Substitutions in a nanobody designed against bacterial L-rhamnose mutarotase

The target is bacterial L-rhamnose mutarotase, with the sequence: MKRIAEIIRVKKDRLSEYVKLHNNIPDEVLVEIKKANISNYSIFLDKETLFAYFEYTGDDFERDMSRMAKSEIIKIWWRKTDLCQEPFLDRDQGDWWKKLEQVFLWSK

The starting nanobody, numbered sequentially like the target, is: EVQLVESGGGLVQAGGSLRLSCAASGSIVSEYYSGWYRQAPGKQRVVVASIDQDGRTEYSNSVKGRFTISRDNAKNTVYLQMNSLKPEDTAVYYCWLERGRRFNYWGQGTQVTVSS

Predicted structure:
Amino acid sequence: MKRIAEIIRVKKDRLSEYVKLHNNIPDEVLVEIKKANISNYSIFLDKETLFAYFEYTGDDFERDMSRMAKSEIIKIWWRKTDLCQEPFLDRDQGDWWKKLEQVFLWSK
Amino acid sequence: EVQLVESGGGLVQAGGSLRLSCAASGSIVSEYYSGWYRQAPGKQRVVVASIDQDGRTEYSNSVKGRFTISRDNAKNTVYLQMNSLKPEDTAVYYCWLERGRRFNYWGQGTQVTVSS
């Protein structure tokens, strides 16, 4: 299992749009996320910063993400959400969301 | 197939100017978060400037006030106007396009050398 925490900014003038999109997320999008072995996916907002947390339970994250990216449902969904987002300049090369370092884990 | 072709690099004296161009094919640049990063010899690649789908721009502190990123949608091209160049701006400059987690593309780079 991998635990992933990531941050990105939301464009100030699209913040309401971003929240409304997630209040009305299509069930087909959730099915595709589950097929990618992603669970416990949550997104938190503080001012213009989005914080996402999810868990990955598969055996090849890159392959599962690549398969999900080919879904027409996911392409349509991401086009809407990506337009609302603004990446941090100091993210790792090739990343959209900035990855956060895990500094503590308690799992019982 | 998305392809990015950088041009406009070269040798220039300190205080001079260059304009880099990034012509894209196989994609529409205005649908992407795009920009330029650079890699100096022996250093990590760093983002220099970016322009989002709505035309909003950001710059690293080292280039603010000297560099200007722009986009020409009719020519499907992203530009970097570099003014008041310094020897520390010497690097390979790479254009990139990015949209979400899975769509990122970059060119082969163009060399900029600033002599004192």
């Amino acid at each position: 299992m991998k635990r992933i925490a990531e941050i990105i900014r939301v464009k100030k003038d699209r913040l309401s749009e971003y929240v409304k999109l997630h209040n009305n997320i299509p069930d087909e999008v959730l099915v595709e996320i589950k097929k990618a072995n992603i669970s416990n996916y949550s997104i938190f907002l503080d001012k213009e910063t989005l914080f996402a947390y999810f868990e990955y339970t598969g055996d090849d994250f890159e392959r599962d993400m690549s398969r999900m990216a080919k879904s027409e449902i996911i392409k349509i969904w991401w086009r809407k959400t990506d337009l609302c987002q603004e990446p941090f300049l100091d993210r790792d090369q090739g990343d959209w969301w900035k990855k956060l370092e895990q500094v503590f884990l308690w799992s019982k | 197939e998305v392809q990015l072709v950088e041009s406009g690099g070269g040798l220039v004296q300190a205080g001079g100017s260059l304009r880099l161009s990034c012509a894209a094919s196989g994609s529409i640049v205005s649908e992407y978060y795009s920009g330029w990063y650079r890699q100096a010899p022996g250093k990590q690649r760093v983002v220099v400037a970016s322009i989002d789908q709505d035309g909003r721009t950001e710059y690293s502190n080292s280039v603010k006030g000297r560099f200007t990123i722009s986009r020409d949608n009719a020519k499907n091209t992203v530009y970097l106007q570099m003014n008041s160049l310094k020897p520390e701006d010497t690097a390979v400059y790479y254009c990139w396009l990015e949209r979400g987690r899975r769509f990122n593309y970059w060119g082969q780079g163009t060399q900029v050398t600033v002599s004192s």

All structures and binding outcomes here are computational estimates, and none has been measured.

The starting nanobody is the first template. Changing D to P at position 54, G to R at 100 and R to F at 101 is predicted to give much worse binding. No reliable complex is modelled. The variant gives up the salt bridges from D54 in CDR2 to target K11 and R14, and from R101 in CDR3 to target E6, although no one substitution can be blamed.

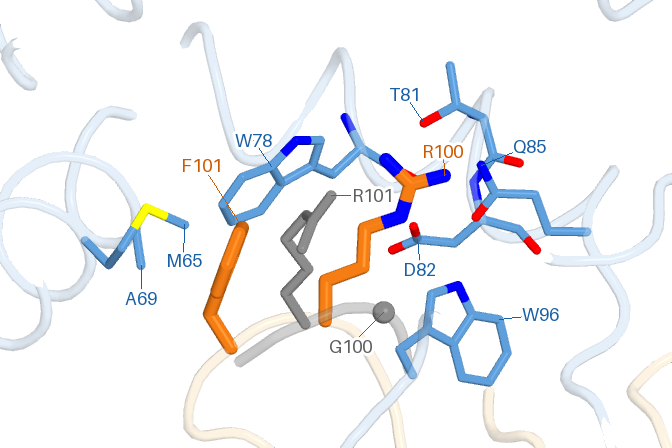
R to F at 101 and G to R at 100, overlaid on the template pose near target W78, D82 and W96, with old side chains gray, new ones orange and target residues blue. These views use one predicted model apiece and draw its polar contacts as dashes; the discussion ignores those that don't recur across predictions.

Predicted affinity falls sharply with E to I at position 31, Y to K at 33, R to T at 56 and G to R at 100. The placement is again uncertain. CDR1 loses both the acid that pairs with target R79 and the ring that rests against target E86, P87 and W96.

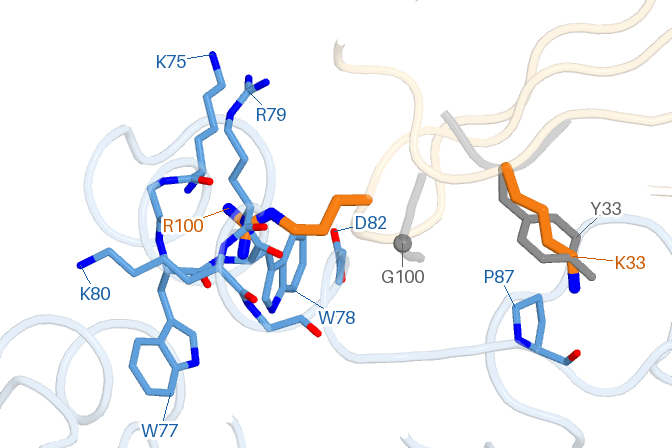
G to R at 100 and Y to K at 33, overlaid on the template pose near target W78, R79, D82 and P87.

With Q to P at position 53, R to S at 56, E to Q at 98 and R to T at 102, the interaction is expected to be essentially unaffected. Q98 trades a salt bridge with target R91 for hydrogen bonds to R91 and the D95 backbone. P53 drops the hydrogen bond to target K11, and T102 only grazes target W78, where arginine made extensive contacts. These contacts may be dispensable, or gains may offset losses. The template stands.

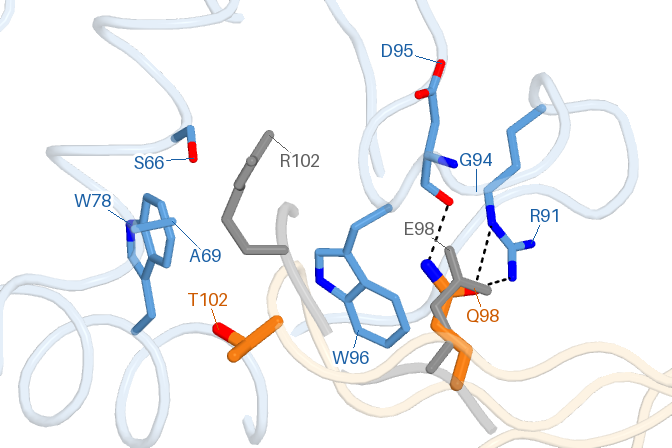
E to Q at 98 and R to T at 102, with target W78, R91, D95 and W96.

For Y to N at position 33 alone, the prediction is much weaker binding. No dependable pose emerges. Asparagine is probably too short and polar to replace the ring against target P87 and W96.

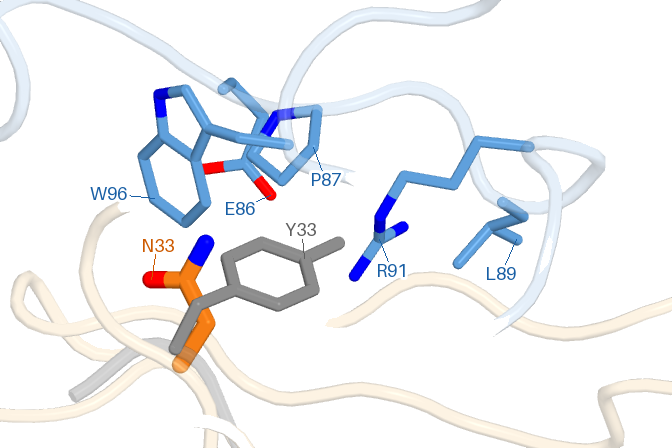
Y to N at 33, with target E86, P87 and W96.

Predicted affinity stays about the same with E to D at position 31. The shorter acid still forms the salt bridge with target R79, so its length seems to matter little. The template keeps E31.

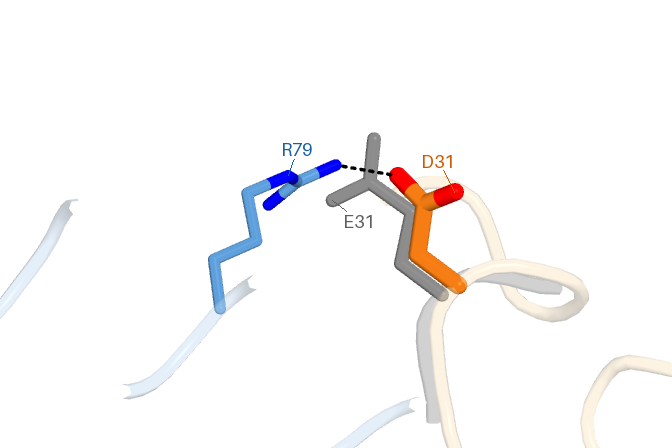
E to D at 31, with target R79.

Under Y to F at position 33, D to N at 52, D to I at 54 and E to H at 98, the modelled interaction is disfavoured. The pose is unresolved. A ring survives at 33, but the acids facing target K11, R14 and R91 disappear, so phenylalanine cannot be judged separately.

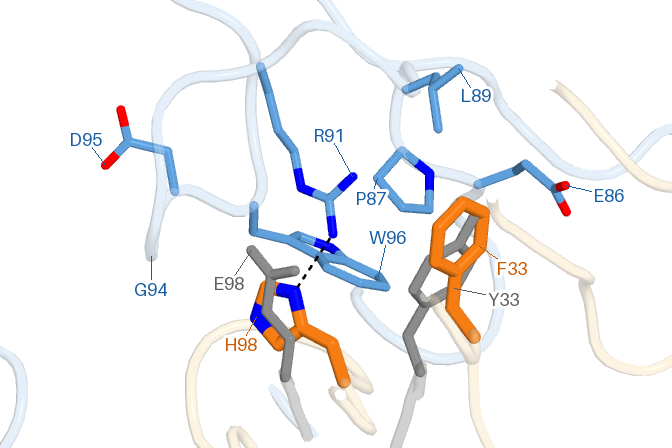
Y to F at 33 and E to H at 98, with target E86, P87, R91 and W96.

Changing Y to R at position 33 is predicted to improve binding. The pose shifts, and arginine forms a salt bridge with target E86, hydrogen bonds to the P87 backbone and lies against L89. Binder R101 now engages target D82. These gains apparently outweigh the nearby positive charges of target R9 and R91, and the loss of the bridges from binder E31 and D54 to target R79 and K11. This variant becomes the template.

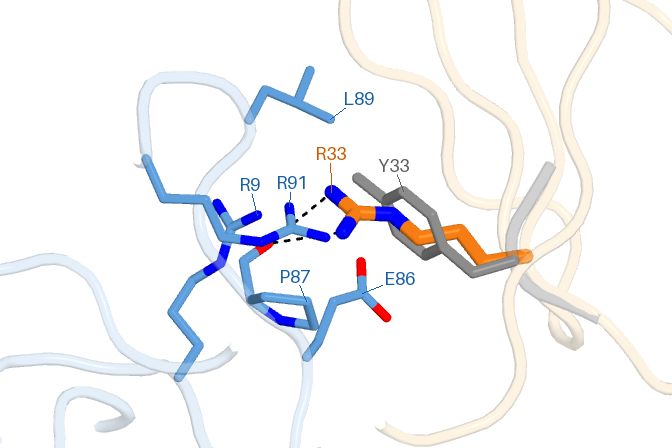
Y to R at 33, with the earlier binder overlaid on the new pose, near target R9, E86, P87, L89 and R91.

Predicted affinity drops steeply with D to Y at position 52, Q to D at 53 and R to D at 101. No convincing complex forms. R101 had paired with target D82 and leaned on target W78 and W96, so an acid there plausibly meets repulsion. The two CDR2 substitutions may also contribute.

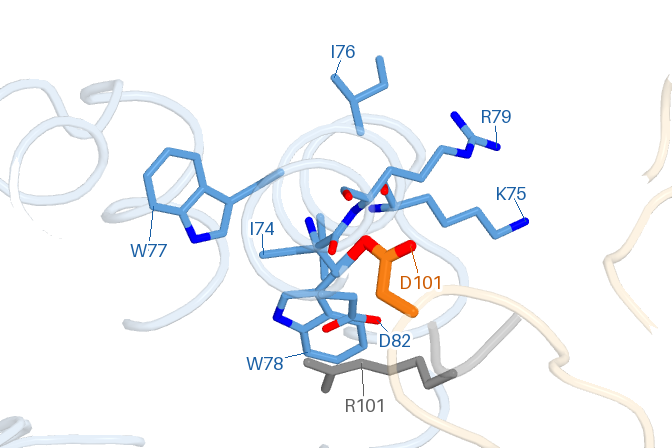
R to D at 101, with target W78, R79 and D82.

With I to P at position 28, R to Y at 33, E to Q at 98 and F to Y at 103, the computed interaction is favoured. The restored tyrosine lies against target P87 and W96. Q98 hydrogen bonds to target R91 and the D95 backbone while still touching W96, and positions 28 and 103 make no lasting contact. Binder D54 regains target K11, while R101 exchanges target D82 for E6. Credit cannot be divided, and all four substitutions pass into the template.

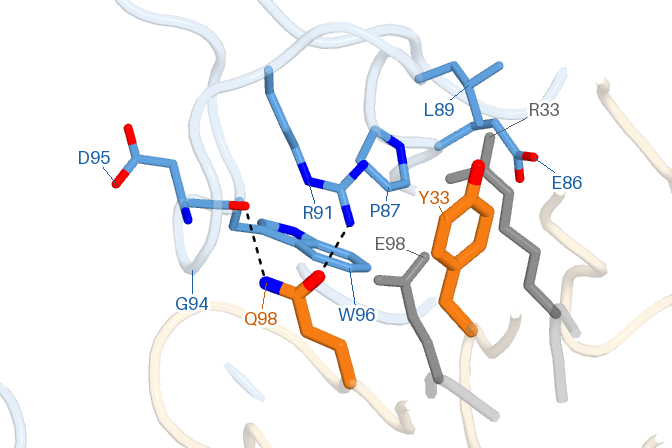
R to Y at 33 and E to Q at 98, with target P87, R91, D95 and W96.

The prediction for Y to V at position 33, E to Q at 58 and Q to L at 98 is much poorer binding. In a shifted pose, V33 reaches target W96 but not P87. Q58 gains hydrogen bonds to target E86 and the P87 backbone but loses the salt bridge with R9, and L98 cannot hydrogen bond to target R91 or D95. Any of these losses could matter.

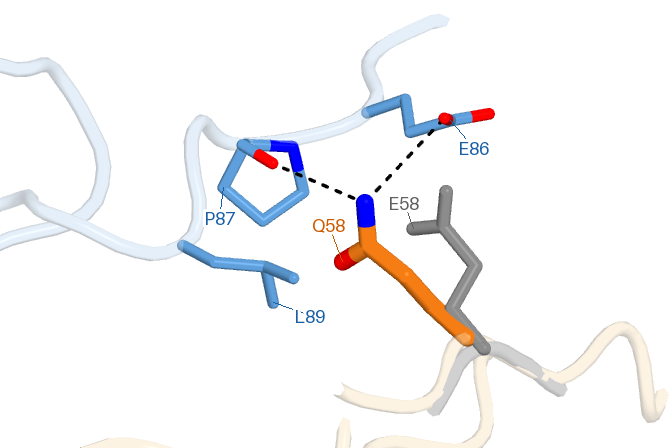
E to Q at 58, with the earlier binder overlaid on the new pose, near target E86, P87 and L89.

Predicted affinity goes down markedly with D to K at position 54. The salt bridge switches from target K11 to D13, and binder Q53 loses its hydrogen bond to K11. Since the R33 variant does well without the D54 bridge to K11, the likelier problem is a positive charge disturbing CDR2 beside that lysine.

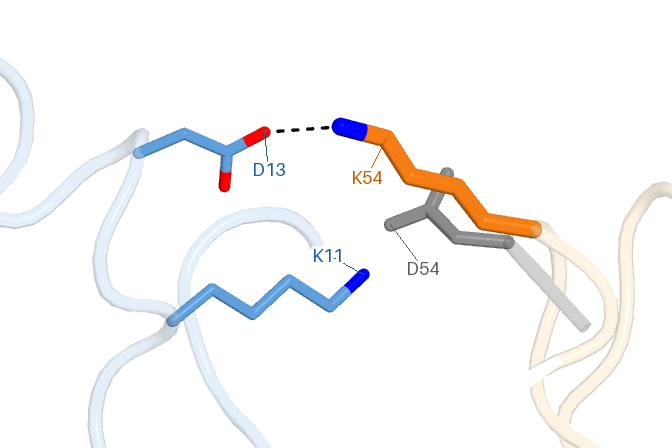
D to K at 54, with target K11 and D13.

Under R to S at position 56, the interaction is predicted to be little changed. Arginine only brushes target E86 in this template and serine makes no regular contact, so little is lost. R56 is retained.

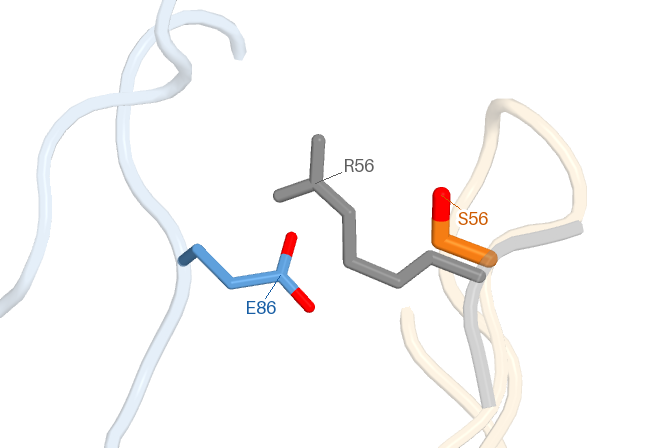
R to S at 56, with target E86.

Changing D to S at position 52, Q to P at 53 and R to L at 102 is expected to strengthen binding. S52 removes a negative charge beside target E86, which now pairs with binder R56. L102 removes a positive charge beside target K75 while still nestling against K75 and W78. Relief of these two repulsions may explain the gain, though neither is tested alone. The bonds from binder positions 53 and 54 to target K11 are lost, while R101 regains target D82. This variant is the new template.

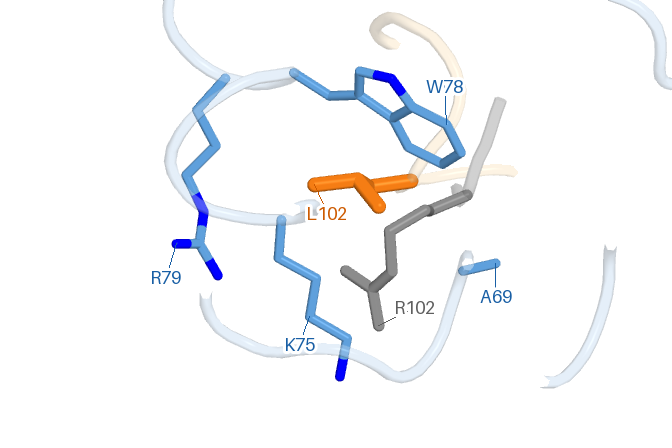
R to L at 102, with target A69, K75, W78 and R79.

Predicted affinity holds level with P to T at position 28. Neither residue keeps contact with the target, consistent with a position outside the interface. P28 stays.

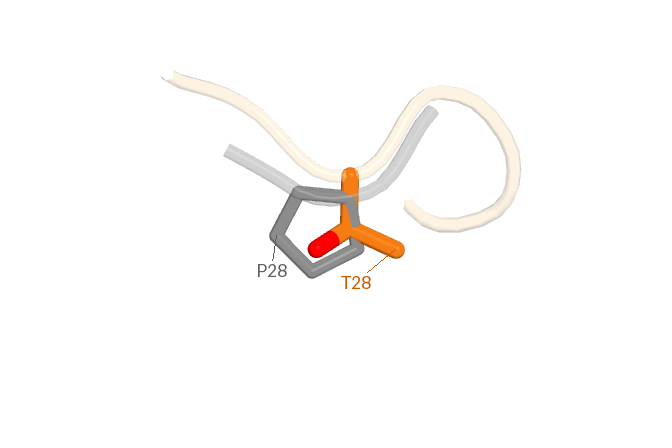
P to T at 28, with no target residue close enough to draw.

With L to F at position 102, the interaction is expected to be disfavoured. Phenylalanine keeps target K75 and W78 and adds A69, so the contacts do not explain the decline. The rigid ring may fit this helical surface less comfortably.

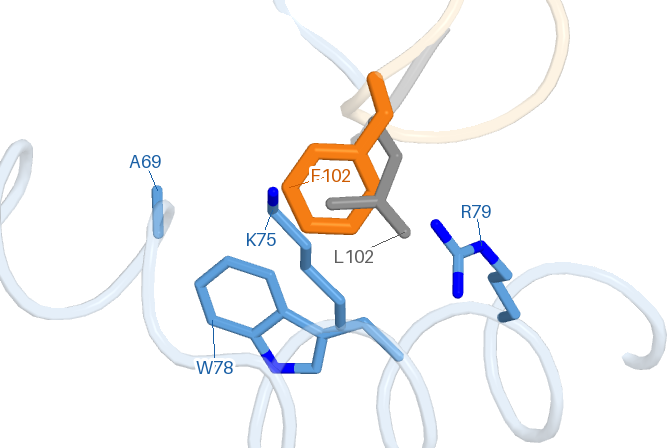
L to F at 102, with target A69, K75, W78 and R79.

For Y to K at position 33, Q to I at 98 and L to V at 102, predicted binding is far weaker. The model finds no trustworthy pose. The variant removes the ring against target P87 and W96 and the amide that bonds to target R91 and D95, and shortens the side chain facing target W78.

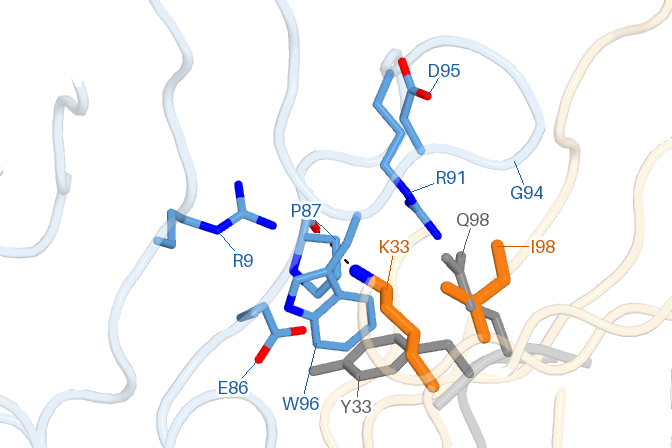
Y to K at 33 and Q to I at 98, with target E86, P87, R91, D95 and W96.

Predicted affinity declines greatly with Y to L at position 33, Y to W at 59, R to T at 101 and L to D at 102. L33 retains only target P87, and position 59 still just skims target L89. T101 and D102 both touch target W78, but the former loses D82 and W96 and the latter loses K75. The interface thins in several places at once.

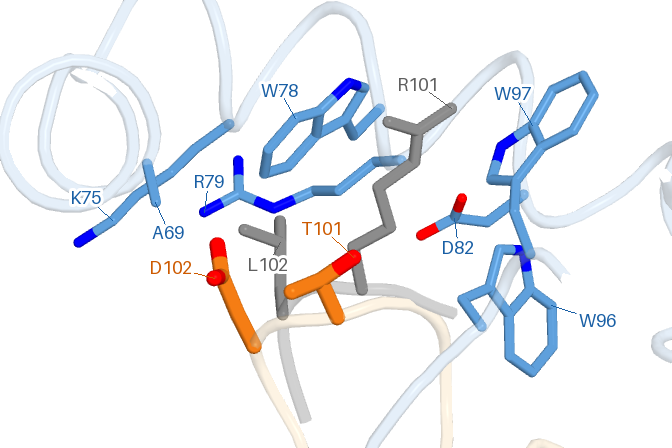
R to T at 101 and L to D at 102, with target K75, W78, D82 and W96.

Under Y to A at position 33, the computed interaction is strongly disfavoured. Alanine touches target P87 but reaches neither E86 nor W96, and new hydrogen bonds from binder S52, E58 and Q98 do not compensate. As with asparagine, the side chain seems too small for this site.

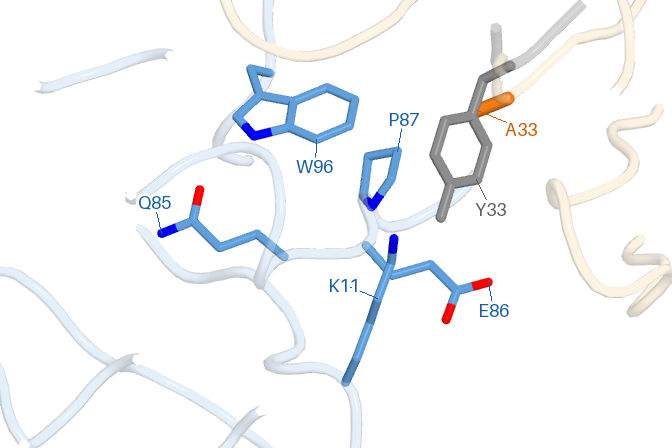
Y to A at 33, with target E86, P87 and W96.

The best design differs from the start by P28, S52, P53, Q98, L102 and Y103. It is predicted to bind far better, with moderate confidence in its interface. Its sequence is: EVQLVESGGGLVQAGGSLRLSCAASGSPVSEYYSGWYRQAPGKQRVVVASISPDGRTEYSNSVKGRFTISRDNAKNTVYLQMNSLKPEDTAVYYCWLQRGRLYNYWGQGTQVTVSS

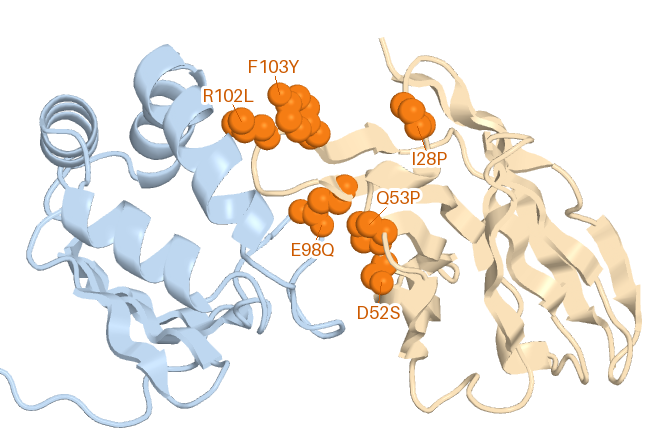
The final complex, with the target pale blue, the binder pale orange and side chains that differ from the start as orange spheres.

The predictions favour a long side chain at binder position 33, either tyrosine against target E86, P87 and W96 or arginine paired with E86. In CDR3 they favour a hydrogen-bonding glutamine at 98 for target R91 and D95, arginine at 101 for D82 and W78, and leucine at 102 for K75 and W78, although Q98 and R101 are never tested singly. In CDR2, the best design has a neutral residue at 52, with R56 and E58 complementing target E86 and R9. Its framework residues Y37, R45 and W106 surround target Q93. The substitutions to avoid are small residues at 33, lysine at 54, phenylalanine at 102 and, less certainly, aliphatic residues at 98 or an acid at 101.